Substitutions in a nanobody against small ubiquitin-related modifier 1

The target is small ubiquitin-related modifier 1 from Euphyllophyta.

Target sequence: MSAAGEEDKKPAGGEGGGAHINLKVKGQDGNEVFFRIKRSTQLKKLMNAYCDRQSVDMNAIAFLFDGRRLRGEQTPDELEMEDGDEIDAMLHQTGGCLPA

Starting nanobody, numbered sequentially rather than by an antibody scheme: QVQLVESGGGVVQPGRSLRLSCAASGFTRPPSPMGWYRQAPGKQRELVARIEIKSGSTNYADSVKGRFTISRDNSKNTMYLQMNSLKPEDTAVYYCAAEQIISSDMYQGYWGQGTQVTVSS

In silico complex, binder last:
């Protein structure tokens, strides 16, 4: 009886594929950048946008969620992210010396 | 560099009016949606009014319907909040908020520093 789709579009989040969720990226300096992103979108888009805003090289930043390092190919759906979740952005050793 | 700068706050008596402005600069395209939020001491930030640039659609919190009007001057890239019949319960810091589309499936959000509105007899 629940009619998926027509209560539609009230707050995003919680619904399958295509729904947007709000994520906050928090830097080590306490700076916060806010994104609203579809759950199916590869996180590389968010990572690129964050780095552009902070004027830093993507290779210089590690993004963490629940203590795990994120990869650009991952999506919020794959990681079971929810609306309001936080991603930590941390500087790590300068380019070329990334751990494998 | 993106900025949202609020102005127009102040101290007024109940029943009076104020007009808030939010000047948006540094955006490569006009942001949409834009809106006003407010936060009273000890309370969570709440939506007051929102406007979409393309549709012109507006949305208001029930507590301000009929008293507040959100508008936008696209030529100045400035959003306004006309606040009429102000009440003590409208006392809060008012924040400008904006989103800008980054891709078909992602938006980046922005907040201003806030402007204080105090309604007291």
């Amino acid at each position: 009886m629940s009619a998926a789709g027509e209560e539609d579009k009230k707050p995003a989040g919680g619904e399958g594929g295509g729904a947007h969720i709000n994520l906050k990226v928090k830097g080590q300096d306490g700076n916060e950048v806010f994104f609203r992103i579809k759950r199916s979108t590869q996180l590389k888009k968010l990572m690129n946008a964050y780095c552009d805003r902070q004027s830093v090289d993507m290779n210089a930043i590690a993004f963490l969620f629940d203590g795990r390092r994120l990869r650009g190919e991952q999506t919020p759906d794959e990681l079971e992210m929810e609306d309001g979740d936080e991603i930590d952005a941390m500087l790590h050793q300068t380019g070329g010396c990334l751990p494998a | 560099q993106v900025q949202l700068v609020e102005s127009g706050g102040g101290v007024v008596q109940p029943g009076r009016s104020l007009r808030l402005s939010c000047a948006a600069s540094g955006f490569t395209r006009p942001p949409s949606p834009m809106g006003w939020y407010r936060q009273a001491p000890g309370k969570q930030r709440e939506l007051v009014a929102r406007i979409e640039i393309k549709s012109g659609s507006t949305n208001y919190a029930d507590s301000v319907k009929g008293r507040f009007t959100i508008s936008r001057d696209n030529s100045k890239n400035t959003m306004y909040l006309q606040m009429n019949s102000l009440k003590p319960e409208d006392t809060a810091v008012y924040y400008c908020a904006a989103e800008q589309i980054i891709s078909s499936d992602m938006y980046q959000g922005y907040w201003g520093q806030g402007t204080q509105v105090t309604v007291s007899s």

All structures and binding outcomes described here come from computation, not measurement.

Would Y107K be a step backward for this binder? Yes, predicted binding worsens greatly. In the starting design, which is the first reference, Tyr107 of the CDR3 loop rests against the target's His20 and Arg36 and forms a backbone hydrogen bond with the latter. With lysine, the binder cannot be placed reliably, perhaps because a flat ring beside the arginine gives way to a repelling positive charge.

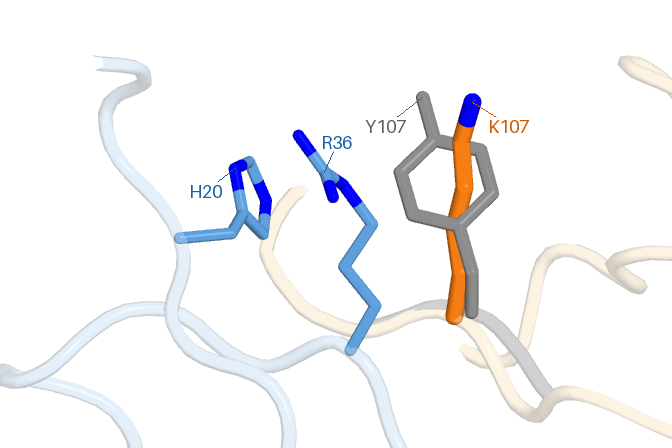
Y107K beside target His20 and Arg36, with the old side chain in gray, the new one in orange and target residues in blue. Each close-up shows one of several predicted models, with close polar atoms joined by dashes; some don't hold up in repeat predictions, and the text doesn't count them.

Is the interaction with the target likely to be reinforced by M106L? Yes, likely reinforced, and this variant becomes the reference. Leucine at this CDR3 position nestles among the target's Phe35, Ile37, Lys45 and Leu46, as methionine does, though the binder shifts. A branched, less flexible side chain may fit this largely hydrophobic site between strand and helix more readily.

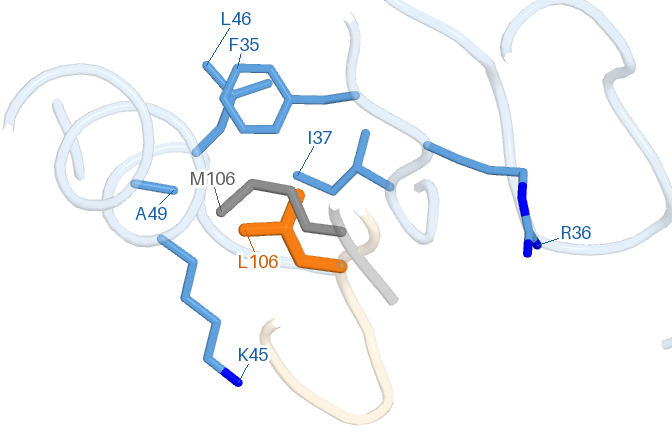
M106L among target Phe35, Ile37, Lys45 and Leu46.

Does Y110R improve, impair or maintain binding? It likely maintains it, and the reference keeps tyrosine. Either CDR3 side chain lies against the target's Arg53, but arginine brings like charges together. Elsewhere, binder Glu99 gains contact with target Phe34, while binder Gln108 leaves target Val33. These changes may roughly cancel.

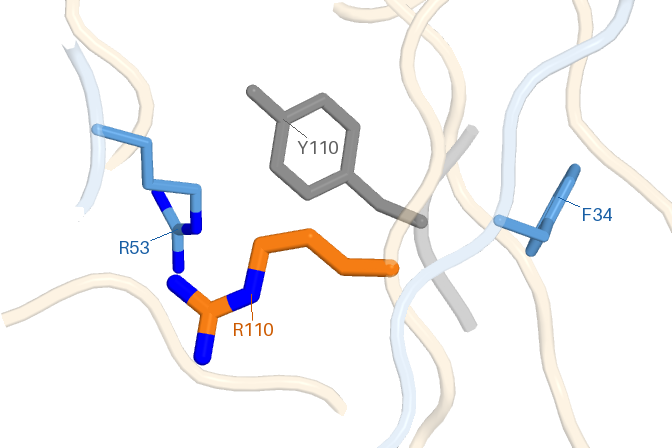
Y110R with target Phe34 and Arg53.

Could you check whether S103W gives the target a stronger partner than the reference? No, a weaker one is predicted. Ser103 in CDR3 only grazes the target's Lys45, whereas tryptophan leans on it. The binder also moves, so accommodating the bulky ring may cost more than the added contact returns.

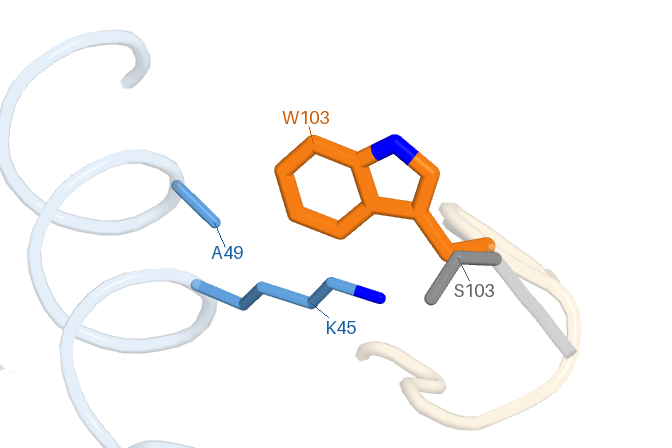
S103W with target Lys45 and Ala49.

Relative to the reference, is the E52T variant a tighter or a looser binder? Looser, by prediction. Neither glutamate nor threonine at this CDR2 position touches the target consistently. The binder settles differently, but the contacts do not explain the loss.

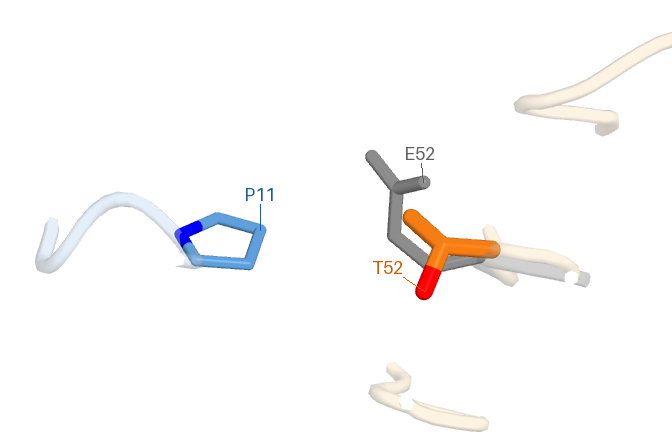
E52T with target Pro11, the old binder overlaid on the new pose.

A quick check on E99D: gain, loss or wash? A predicted loss. Both acids at this CDR3 position form a salt bridge with the target's Arg36. Aspartate is one carbon shorter, and keeping the bridge may draw the binder into a less favorable position.

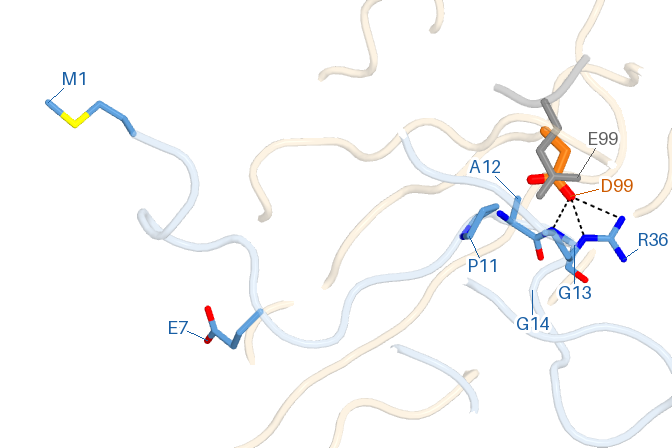
E99D with target Arg36 and N-terminal residues including Glu7 and Pro11.

Would L106V+G109F set this binder back? Yes, computed binding worsens sharply. In the reference, Leu106 fills the hydrophobic site by target Phe35, and Gly109, also in CDR3, hydrogen-bonds backbone to backbone with target Phe34. No dependable arrangement emerges for the variant. Valine may be too short or phenylalanine too bulky, but this step cannot separate their effects.

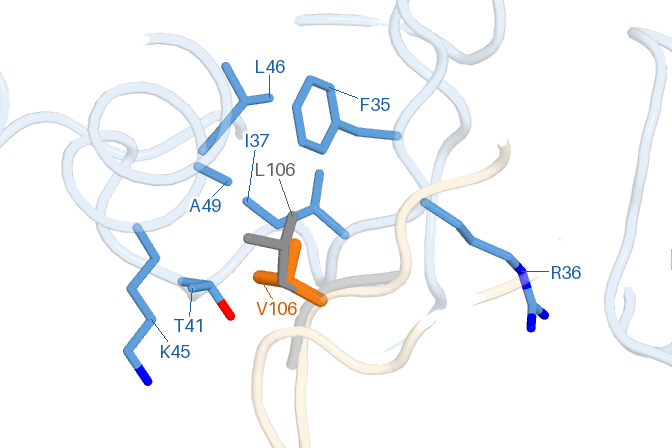
L106V among target Phe35, Ile37, Lys45 and Leu46.

Is Y107S likely to reinforce the interaction? No, it is likely to undermine it severely. Serine keeps the backbone hydrogen bond to the target's Arg36 but loses the ring's packing against it, and binder Glu99 loses its salt bridge to the same arginine. As with lysine, removing the ring is costly, which suggests that it helps hold Arg36 in place.

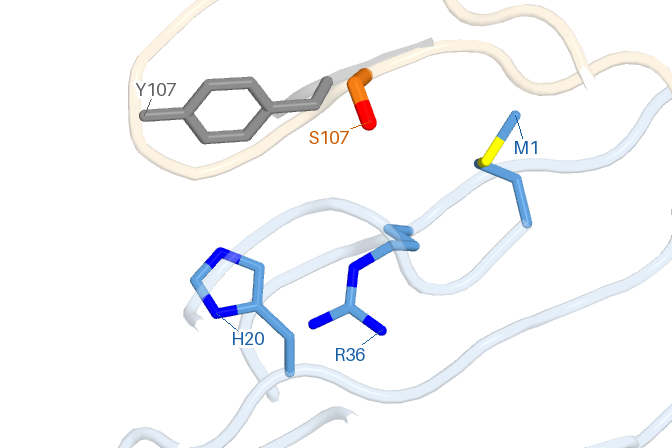
Y107S with target His20 and Arg36.

Should Y110N be expected to improve, impair or maintain binding? It likely impairs it. Binder Tyr110 lies against the target's Arg53, while asparagine offers a hydrogen bond instead. Since arginine preserves the packing and is tolerated, a side chain's reach and surface may matter more here than its charge.

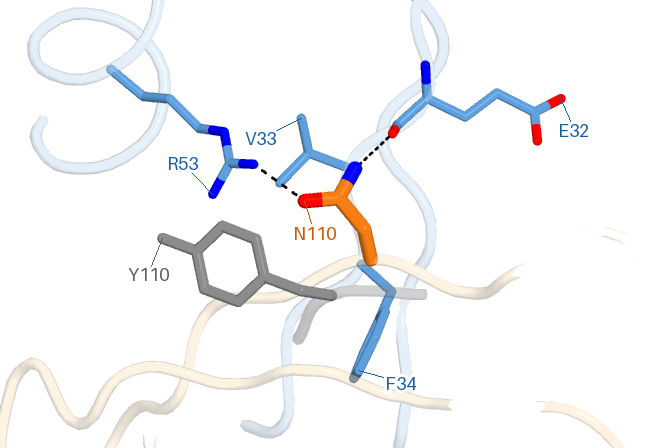
Y110N with target Val33, Phe34 and Arg53.

Does P33E+E99F give the target a stronger partner than the reference? Yes, a far stronger one is predicted, and both substitutions join Leu106 in the new reference. Pro33 in CDR1 has no lasting target contact, but glutamate there forms a salt bridge with the target's Arg36. Binder position 99 gives up its own bridge and lays a phenylalanine ring against that arginine, while binder Ile102 gains contact with target Phe35. Supplying Arg36 with both an acid and another aromatic face may explain the gain, which belongs to the pair.

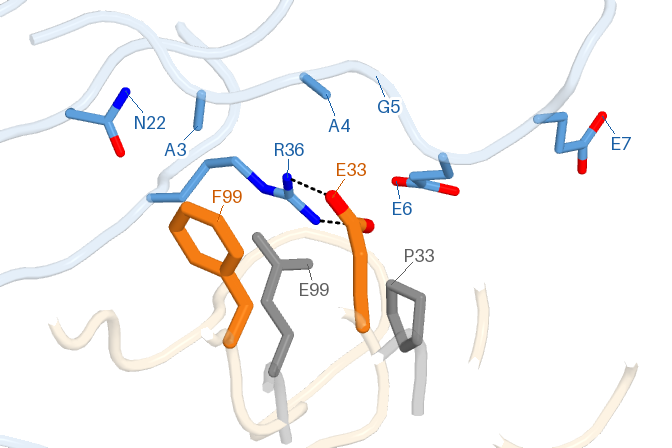
P33E+E99F with target Asn22, Arg36 and the stretch from Ala3 to Glu7.

Is the L106E variant a tighter or a looser binder than the reference? Much looser, as modelled. Leucine sits among the target's Phe35, Ile37, Lys45 and Leu46, whereas the glutamate variant finds no convincing placement. Burying a charge in these mostly nonpolar surroundings is probably too costly, even with a lysine nearby.

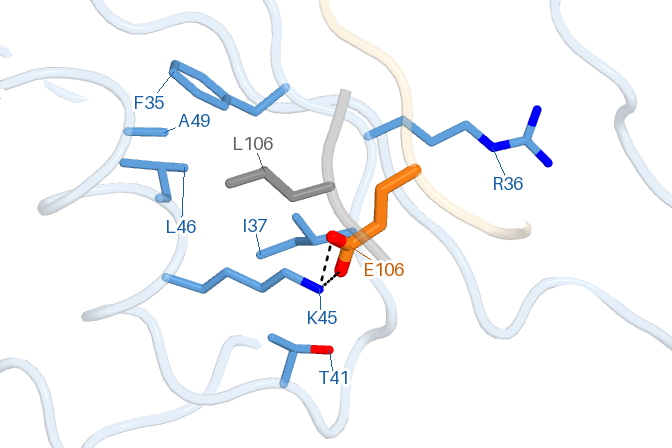
L106E among target Phe35, Ile37, Lys45 and Leu46.

Is F99L+G109H a gain, a loss or a wash? A large predicted loss. Leucine at binder position 99 fails to keep the ring's contact with target Arg36, although histidine at 109 retains the backbone bond to target Phe34. The binder also loses the bridge from Glu33 to target Arg36 and the contact of Ile102 with target Phe35. A loosened hold on the arginine is a plausible cause, but neither substitution can be blamed alone.

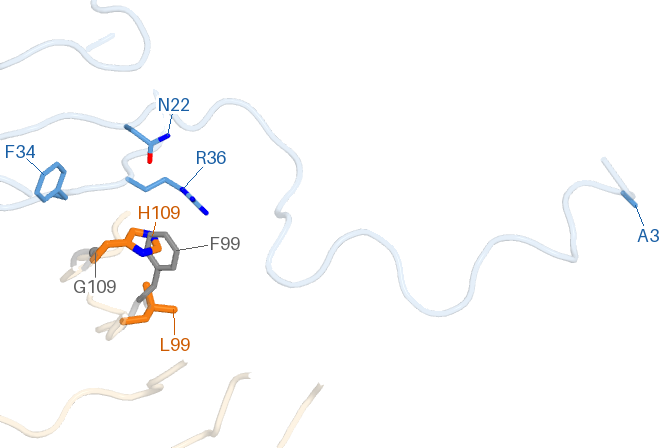
F99L+G109H with target Asn22, Phe34 and Arg36.

Would Q108L be a step backward? No, it is a predicted step forward, and it enters the reference. Gln108 in CDR3 touches the target's Val33, Phe35 and Arg53 and hydrogen-bonds to the arginine. Leucine keeps only the packing against Phe35 and Arg53. A nonpolar side chain may suit the aromatic ring and the arginine's hydrocarbon stem well enough to outweigh the lost bond.

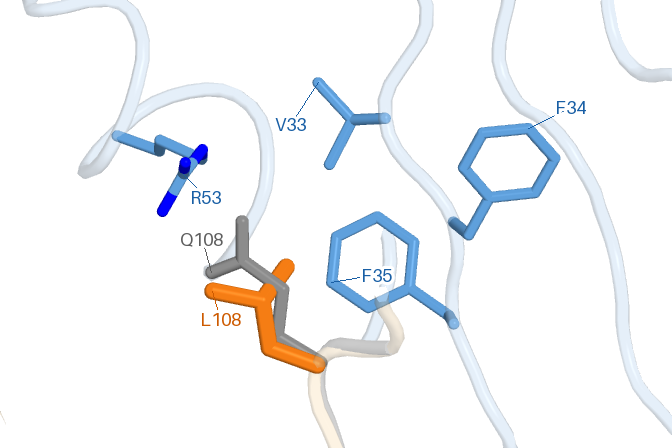
Q108L with target Val33, Phe35 and Arg53.

Is the interaction likely to be reinforced by E33Q? No, likely undermined. The salt bridge from binder Glu33 to target Arg36 becomes a hydrogen bond from a neutral amide. The two side chains are similar in size, so the negative charge itself appears to contribute.

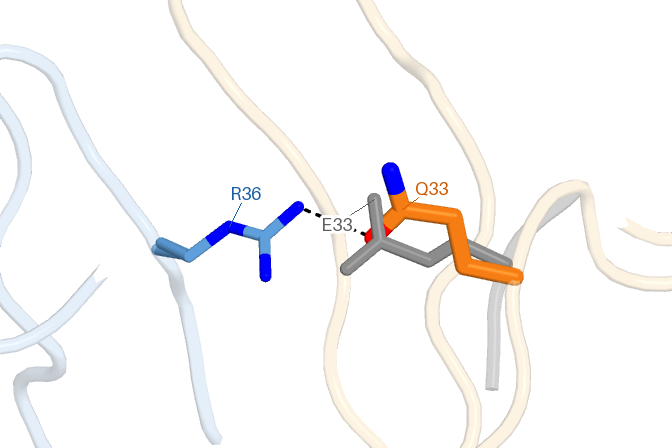
E33Q with target Arg36.

What is the estimate for D105S: improved, impaired or maintained binding? Likely maintained, so aspartate stays. Serine at this CDR3 position keeps the backbone bond to target Lys38, along with the hydrogen bond and packing at target Thr41. It gives up packing against Lys38 and a salt bridge to target Lys45, which seem to add little overall.

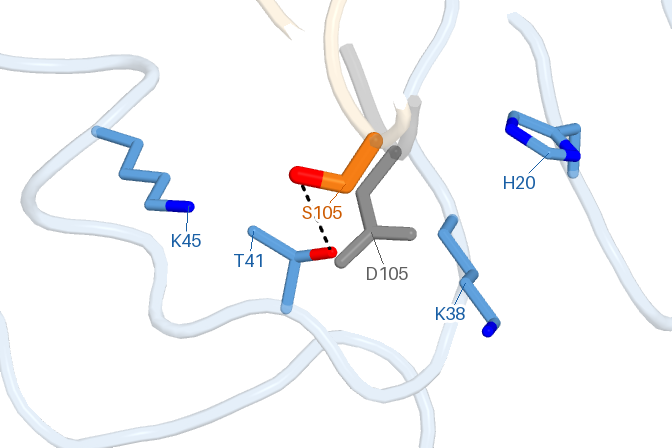
D105S with target Lys38, Thr41 and Lys45, the old binder overlaid on the new pose.

Could I102L+Y107G give the target a stronger partner? No, a far weaker one is expected. Ile102 in CDR3 rests on target Phe35, while leucine only brushes that residue and target Ala49. Glycine at binder position 107 keeps the backbone bond to target Arg36 but has no side chain to lay against it. The result matches the other losses of Tyr107, though I102L may share the responsibility.

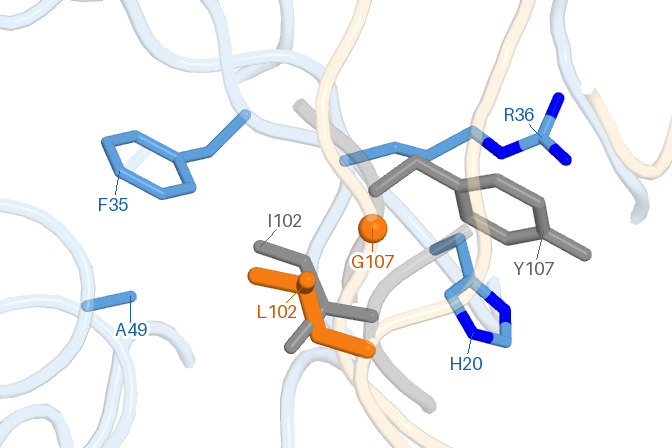
I102L+Y107G with target His20, Phe35, Arg36 and Ala49.

Which design comes out best overall? The one carrying P33E+E99F+M106L+Q108L, which is predicted to bind far better than the starting nanobody, with a confidently modelled interface.

Its sequence is: QVQLVESGGGVVQPGRSLRLSCAASGFTRPPSEMGWYRQAPGKQRELVARIEIKSGSTNYADSVKGRFTISRDNSKNTMYLQMNSLKPEDTAVYYCAAFQIISSDLYLGYWGQGTQVTVSS

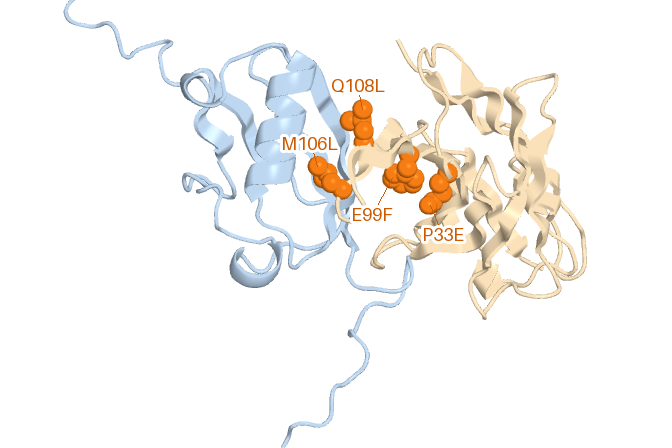
The whole final complex, with the target in pale blue, the binder in pale orange and the side chains of P33E+E99F+M106L+Q108L as orange spheres.

What does this target want from a binder? The predictions favor a CDR3 whose backbone, at positions 105, 107 and 109, pairs with the target's strand at Lys38, Arg36 and Phe34. Around target Arg36, they favor an acid at binder position 33 together with aromatic rings at 99 and 107. Around target Phe35, they favor leucines at binder positions 106 and 108, with Ile102 alongside. Binder position 110 seems to need a large side chain facing target Arg53, while either aspartate or serine at 105 serves to hydrogen-bond with target Thr41.

The predictions argue against removing the binder's ring at 107, placing an acid at 106, neutralizing Glu33, or introducing tryptophan at 103 or threonine at 52. Bulky replacements for binder Gly109 also call for caution, although they appear only alongside other substitutions.